Fitting a nanobody to a helical face of a glycosyltransferase

A helical protein surface poses a mixed chemical problem: its greasy side chains favor being covered, while the charges and amides among them give up water only at a cost. The site here, on a glycosyltransferase from Gammaproteobacteria, has this mixture, and the binder is a nanobody. All structures and outcomes below are computed predictions, so real binding may differ.

The target sequence, possibly one domain of the enzyme, is: MTYKYPDAVLMIFCKAPIAGQVKTRLTTELTAEQAMQVHIELTYRTLQLATGSNLCPVQLWCTPSTDHPFFTVSAQIWHVNIKRVGFR

The starting nanobody is: EVQLVESGGGLVQAGGSLRLFCAASGFTSSDSITAWLRQAPGKRREWVALIFPLGGTLYADSVKDRFTISRDNAKNTVSLQMNSLKPEDTAIYFCARYSYTRPPLWGQGTQVTVSS

Modelled complex:
Amino acid sequence: MTYKYPDAVLMIFCKAPIAGQVKTRLTTELTAEQAMQVHIELTYRTLQLATGSNLCPVQLWCTPSTDHPFFTVSAQIWHVNIKRVGFR
Amino acid sequence: EVQLVESGGGLVQAGGSLRLFCAASGFTSSDSITAWLRQAPGKRREWVALIFPLGGTLYADSVKDRFTISRDNAKNTVSLQMNSLKPEDTAIYFCARYSYTRPPLWGQGTQVTVSS
């Protein structure tokens, strides 16, 4: 791969997609499940923009942990490293 | 138990079209993402198209405007219409279906070969 800034890293911070815990401002108009689905879709659209930019390597920084299946599948789909927020 | 089966692959000349199908043999959650991925000889598996539970779609830049993913909930199938095919599109095409709480289900793959 040829990056414009190969020594930089683009960090994307993402909460695990748990209904009622993400995009809660949307739940006045959407169910908790629908708001979670919007969160998932927005995360993937962000990943496409970041990985397609060729600016630098992309990392997905996950909270509360990297264990959620969404993160492990997303790492496979996008070929990105996943990191846990707050890991020392 | 849900099983995924891909079909519709084959040999086609450059500029031609194929339609791939991904059929599930069981109930699936309405919260599932369905993805088409491909693996060309000597390359890693890469995604080409996704359809989200709410109906939104996402395409890899290399196939945008040539491929169309669509879903038929009544038949529990997802299809990939591939137009203006190029030799670079030659690969084994896989469908995957996953939700926010479950690991993906993968199909066995279907070969697409585009001759010049």

Numbering runs sequentially along each chain, without an antibody scheme. Every change is to the binder, and each trial is compared with the parent, the best design so far.

What happens with L58→W and Y98→Q? In CDR2, L58 rests against target Y44, R45, Q48 and W78, while Y98 in CDR3 hydrogen-bonds to target Y44 and touches V73. The result is a large predicted loss, with no reliable binding arrangement. Tryptophan may crowd its space, and glutamine may cover less of the target than a ring does.

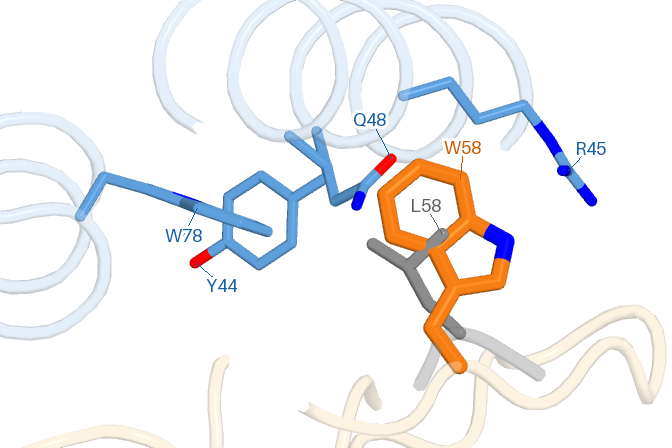
L58→W near target Y44, R45, Q48 and W78, with the old side chain gray, the new one orange and the target blue. The close-ups each come from a single predicted structure, whose polar contacts are dashed; the text counts only contacts that most of the models share.

How do I33→V and Y100→P fare? I33 in CDR1 grazes target I40 and Y44. Y100 in CDR3 lies on target M36 and I40, and its backbone hydrogen-bonds to H68. The predicted loss is large, and the placement becomes uncertain. Proline restricts the backbone and lacks an amide hydrogen, so it could disrupt this loop.

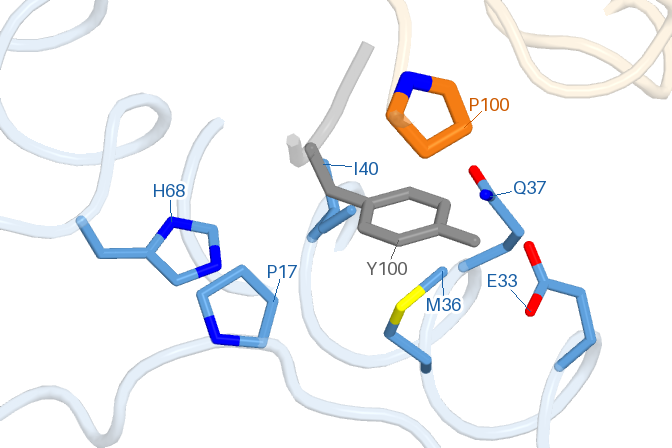
Y100→P, with the variant laid onto the parent's pose, near target M36, I40 and H68.

What about larger rings, F52→W and Y100→W? F52 in CDR2 sits against target E41 and Y44, and Y100 covers target M36 and I40. This gives a predicted loss and no dependable structure of the complex. Either tryptophan might be too bulky.

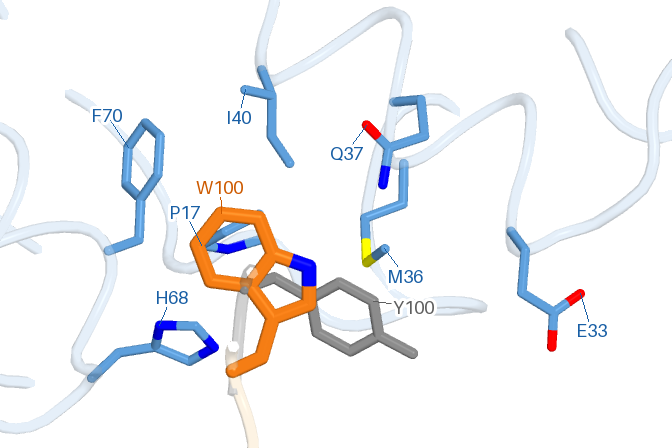
Y100→W near target M36, I40 and H68.

What follows from Y98→F and Y100→T? These remove the hydroxyl from the tyrosine bonded to target Y44 and the ring lying on target M36 and I40. The pair brings a predicted gain and becomes the parent. F98 keeps target Y44 and V73 and adds I77. T100 retains the old contacts, including the backbone bond, and now also fits against target P17 and H68. Closer nonpolar packing probably outweighs the lost hydrogen bond, though neither change can take sole credit.

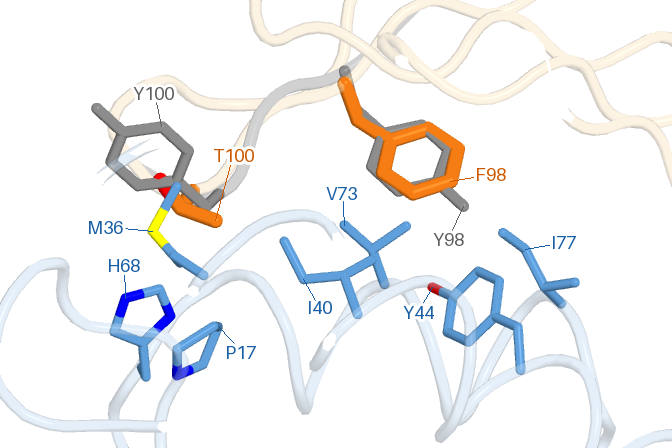
Y98→F and Y100→T among target P17, M36, I40, Y44, H68, V73 and I77.

How does CDR2 take F52→Y and L54→K? F52 meets target E41 and Y44, and L54 leans on target Q37. A large predicted loss follows, without a trustworthy pose. Both changes add polar groups, which may be costly to bury.

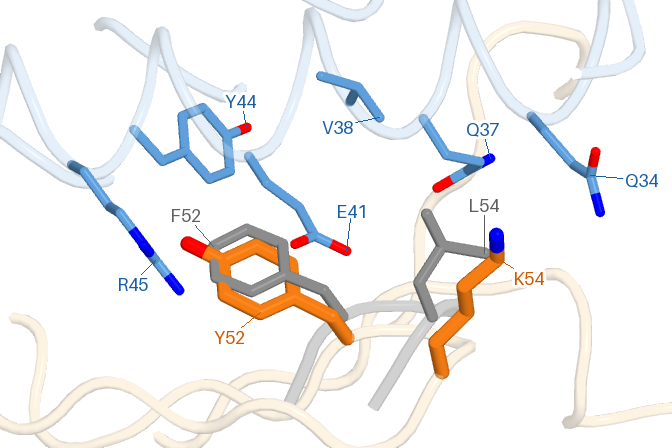
F52→Y and L54→K near target Q37, E41 and Y44.

What do D31→N and F52→G do? D31 in CDR1 sits close to the like charge of target E33, and F52 covers target E41 and Y44. Together they produce a large predicted loss. N31 hydrogen-bonds to target E33 and Q37, but G52 hardly reaches E41. Binder I33 and P53 pick up contacts, while T57 loses its backbone bond to target R45. The missing ring likely costs more than the new bonds return.

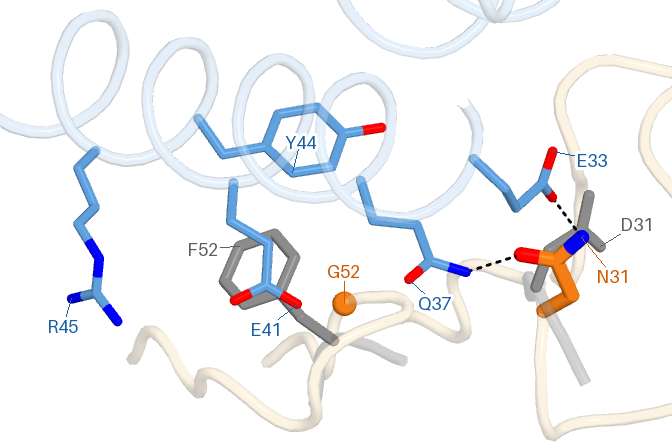
D31→N and F52→G near target E33, Q37, E41 and Y44.

What if two leucines become polar, through L54→K and L58→T? L54 touches target Q37, and L58 spans target Y44, R45, Q48 and W78. The outcome is a predicted loss. The nanobody shifts, leaving K54 barely in reach of target E33 and T58 hydrogen-bonded to E41, and its framework lets go of target H79. L58 may help hold the original alignment.

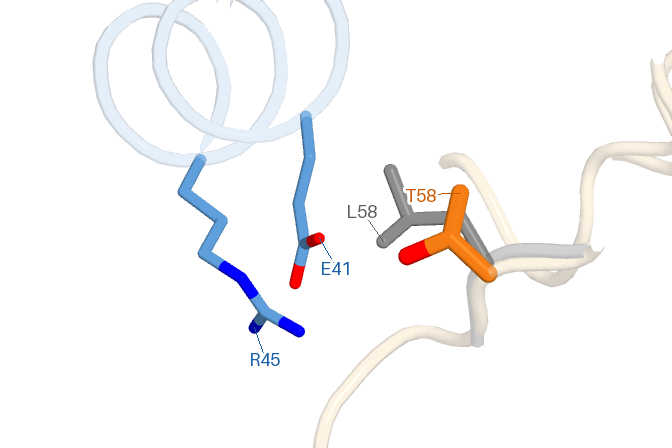
L58→T near target E41 and R45, with the old binder laid onto the new pose.

How does F52→Y behave beside L54→I? The ring on target E41 and Y44 acquires a hydroxyl, while the residue on target Q37 stays nonpolar. The predicted loss is large, and no convincing complex forms. F52→Y has now lost with different partners, which casts suspicion on the hydroxyl without isolating it.

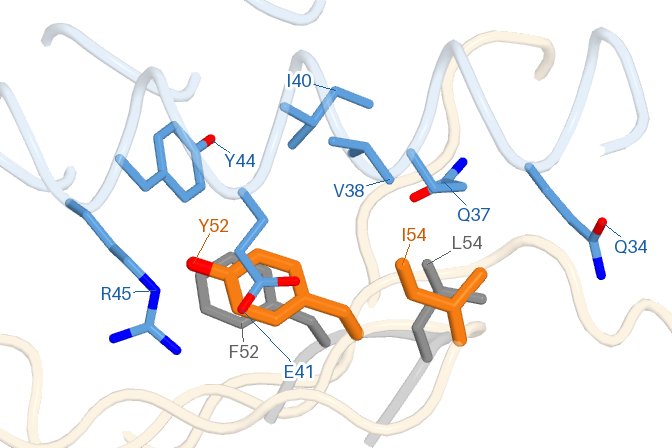
F52→Y and L54→I near target Q37, I40, E41 and Y44.

Where do F98→G and T100→Q lead? F98 covers target Y44, V73 and I77, and T100 nestles among target P17, M36, I40 and H68. They lead to a large predicted loss. G98 makes no lasting contact, and Q100 keeps only target M36 and the backbone bond to H68. Stripping so much packing from CDR3 is the likely cause.

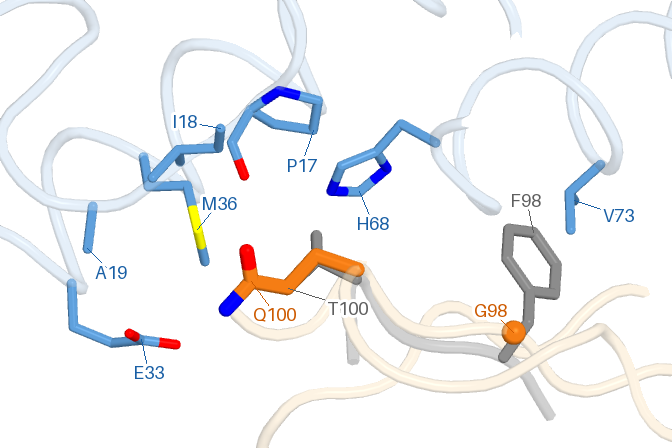
F98→G and T100→Q near target P17, M36, H68 and V73.

What comes of L54→F and F98→M? L54 lies on target Q37, and F98 on target Y44, V73 and I77. A predicted loss results. F54 moves to target Q34 and V38, while M98 holds V73 and I77 but gives up Y44. A flexible chain may be a poor substitute for a ring here, even when it is hydrophobic.

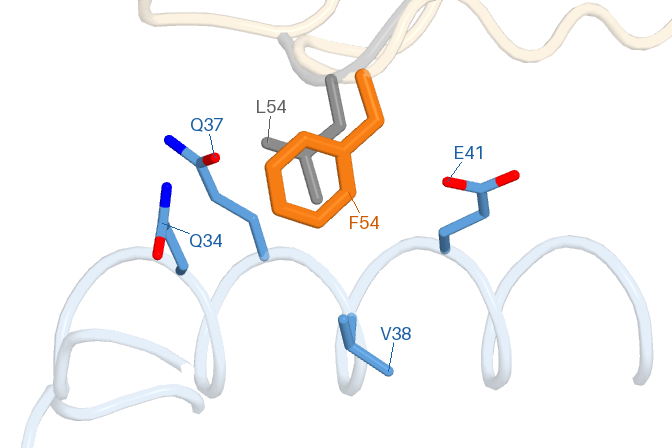
L54→F near target Q34, Q37, V38 and E41.

What is the effect of D31→N with P104→L? D31 faces the negative charge of target E33, and P104 in CDR3 touches target V73. This is a predicted gain, and both changes carry forward. N31 only brushes target E33 and Q37, and L104 stays on V73. Relief of charge repulsion and a better nonpolar fit could each contribute. The gain also suggests that F52→G drove the earlier loss involving D31→N.

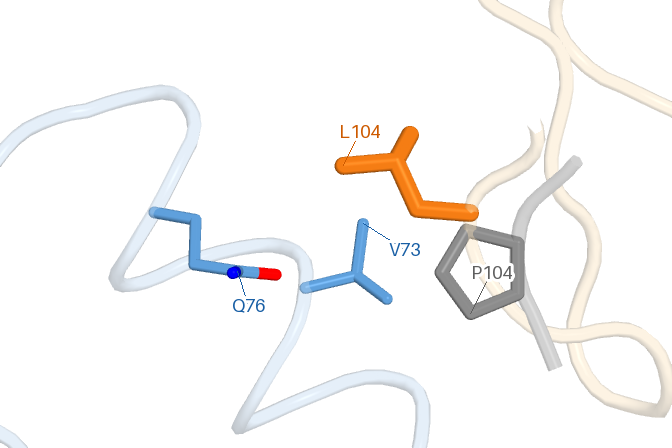
P104→L beside target V73 and Q76.

How does the new parent respond to N31→T and L58→D? N31 skims target E33 and Q37, whereas L58 is set against target Y44, R45, Q48 and W78. It suffers a large predicted loss, with no well-defined placement. Despite the nearby arginine, aspartate probably suits these aromatic neighbors poorly.

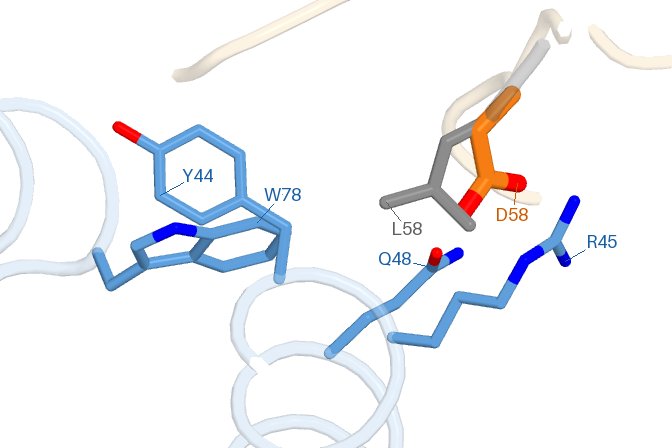
L58→D near target Y44, R45, Q48 and W78.

What about I33→F and L54→T? I33 lightly touches target I40 and Y44, and L54 contacts target Q37. The trial ends in a predicted loss. F33 presses on target I40, and T54 trades Q37 for a hydrogen bond to E41. These plausible contacts do not explain the result.

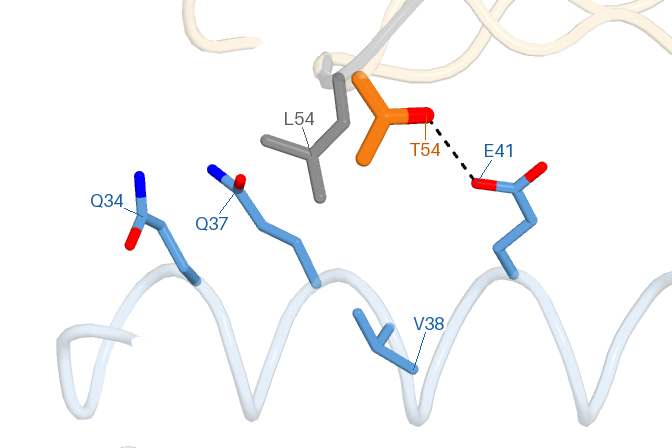
L54→T near target Q37 and E41.

What happens with G56→H and L58→T? G56 in CDR2 just reaches target E41 and R45, beside the patch from Y44 to W78 that L58 covers. There is a large predicted loss. H56 lies against target E41 and R45, and T58 hydrogen-bonds to Q48. However, binder L50 swaps target Y44 for W78, and T57 loses its backbone bond to target R45. A polar bond seems not to replace leucine's broad coverage.

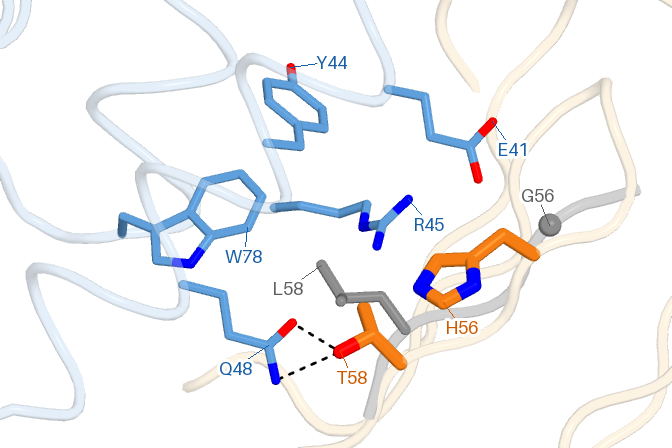
G56→H and L58→T among target E41, Y44, R45, Q48 and W78.

How do F52→R and G56→H work together? F52 lies on target E41 and Y44, and G56 is at the edge of E41 and R45. The predicted loss is large, and the pose is unresolved. Arginine could in principle pair with the glutamate, but it may not replace the ring's packing, and histidine may strain the loop.

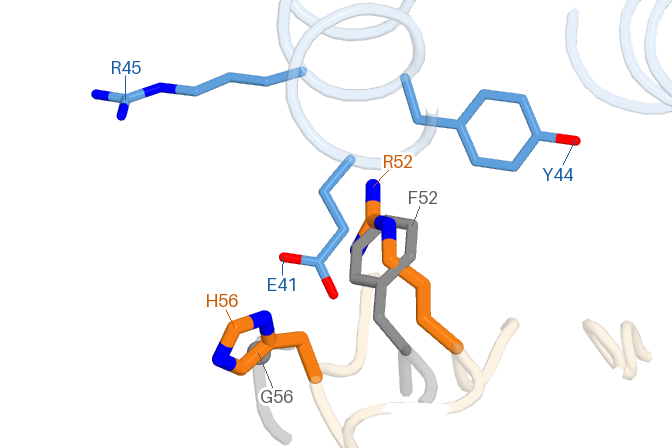
F52→R and G56→H near target E41, Y44 and R45.

What do L54→H and T100→S bring? L54 touches target Q37, and in this parent T100 rests on target P17 and M36. The prediction is essentially unchanged, so the parent stays. H54 lies against target E41 and hydrogen-bonds to it. S100 keeps threonine's contacts and makes a backbone bond to target H68. Both positions seem to allow some variation, unless the effects cancel.

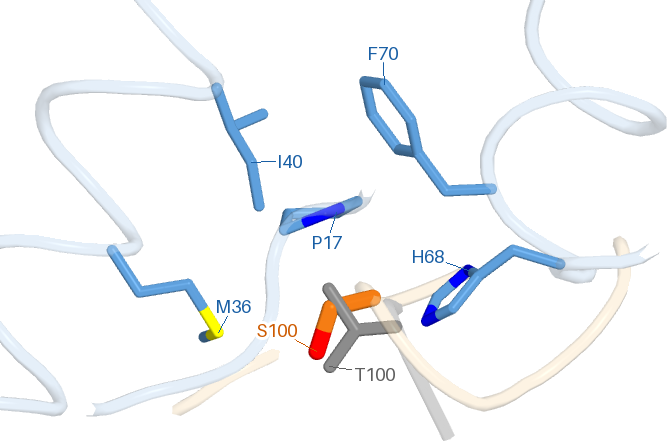
T100→S near target P17, M36 and H68.

How do I33→R and L50→P turn out? I33 is marginally in contact with target I40 and Y44, and L50 in CDR2 sits on Y44. They give a large predicted loss and no credible docked structure. A charge beside nonpolar surface or a proline in a strand could be responsible.

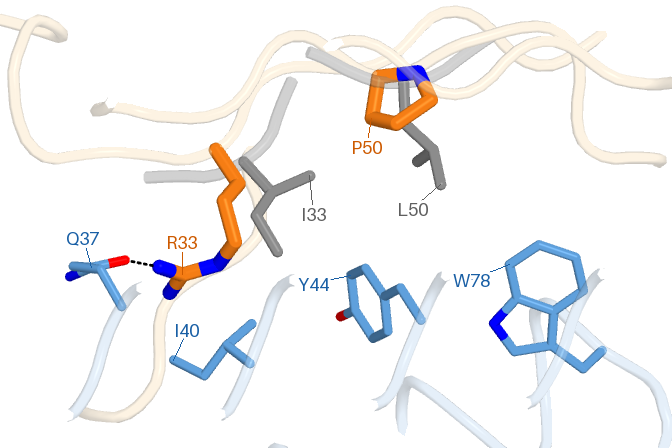
I33→R and L50→P near target I40, Y44 and W78.

What follows from L50→I and Y59→T? L50 meets target Y44, and Y59 in CDR2 hydrogen-bonds through its backbone to target Q48. The answer is a predicted gain, making this the parent. Both interactions persist, so the contacts offer no explanation. Isoleucine and threonine both favor β-strands and might steady this part of the nanobody.

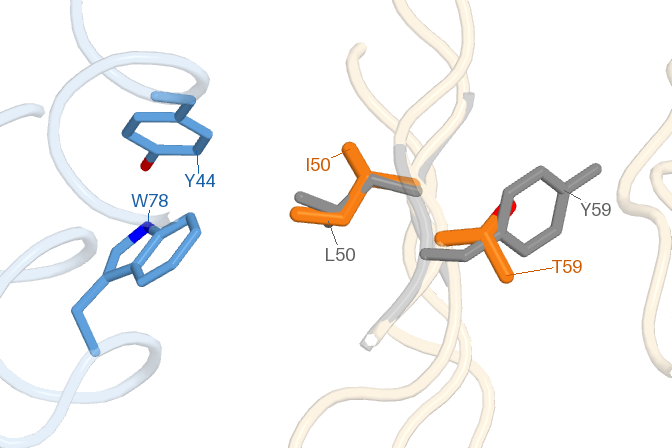
L50→I and Y59→T near target Y44 and W78.

What do G56→Q and F98→R do? G56 grazes target E41 and R45, and F98 covers target Y44, V73 and I77. A large predicted loss results. Q56 settles on target E41, while R98 leaves Y44 and I77 for P69 and F70, keeping V73. Binder T100 also loses target P17. Arginine appears ill suited to the patch that phenylalanine fills.

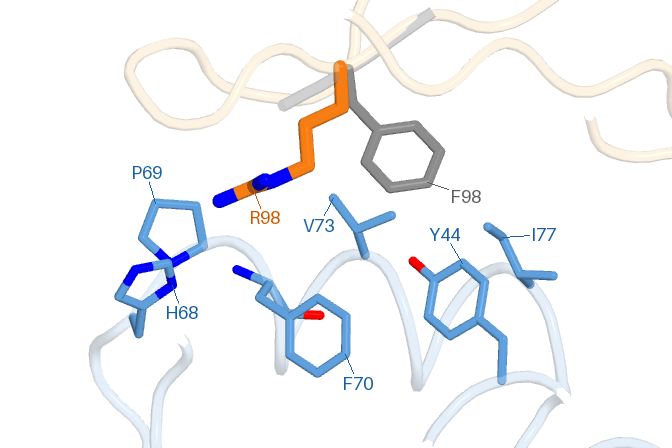
F98→R near target Y44, P69, F70, V73 and I77.

The best design overall carries D31→N, L50→I, Y59→T, Y98→F, Y100→T and P104→L. It shows a large predicted gain over the start, with moderate confidence in its modelled interface.

Its sequence is: EVQLVESGGGLVQAGGSLRLFCAASGFTSSNSITAWLRQAPGKRREWVAIIFPLGGTLTADSVKDRFTISRDNAKNTVSLQMNSLKPEDTAIYFCARFSTTRPLLWGQGTQVTVSS

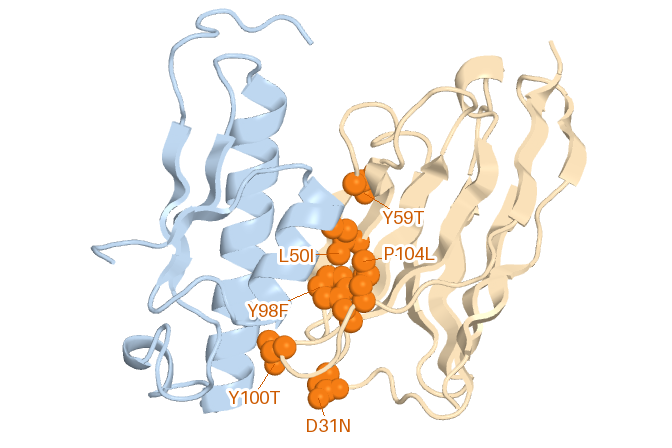
The final complex, with the target pale blue, the binder pale orange and the side chains that differ from the start as orange spheres.

The predictions favor a binder that surrounds target Y44 with nonpolar side chains: phenylalanine at 52 and 98, leucine at 58 and isoleucine at 50. Binder F98 and L104 cover target V73, and framework W47 covers target I77 and W78. Backbone hydrogen bonds from binder R45, T57 and T59 reach target H79, R45 and Q48, respectively.

Toward the edges, the predictions favor a small threonine or serine at 100, against target P17 and M36, and a neutral residue at 31, near target E33. Position 54 appears to accept leucine or histidine. They disfavor replacing F52, L58 or F98, enlarging G56, and putting proline at 50 or 100, even where a substitution adds a hydrogen bond. Because the changes came in pairs, each of these preferences remains an inference.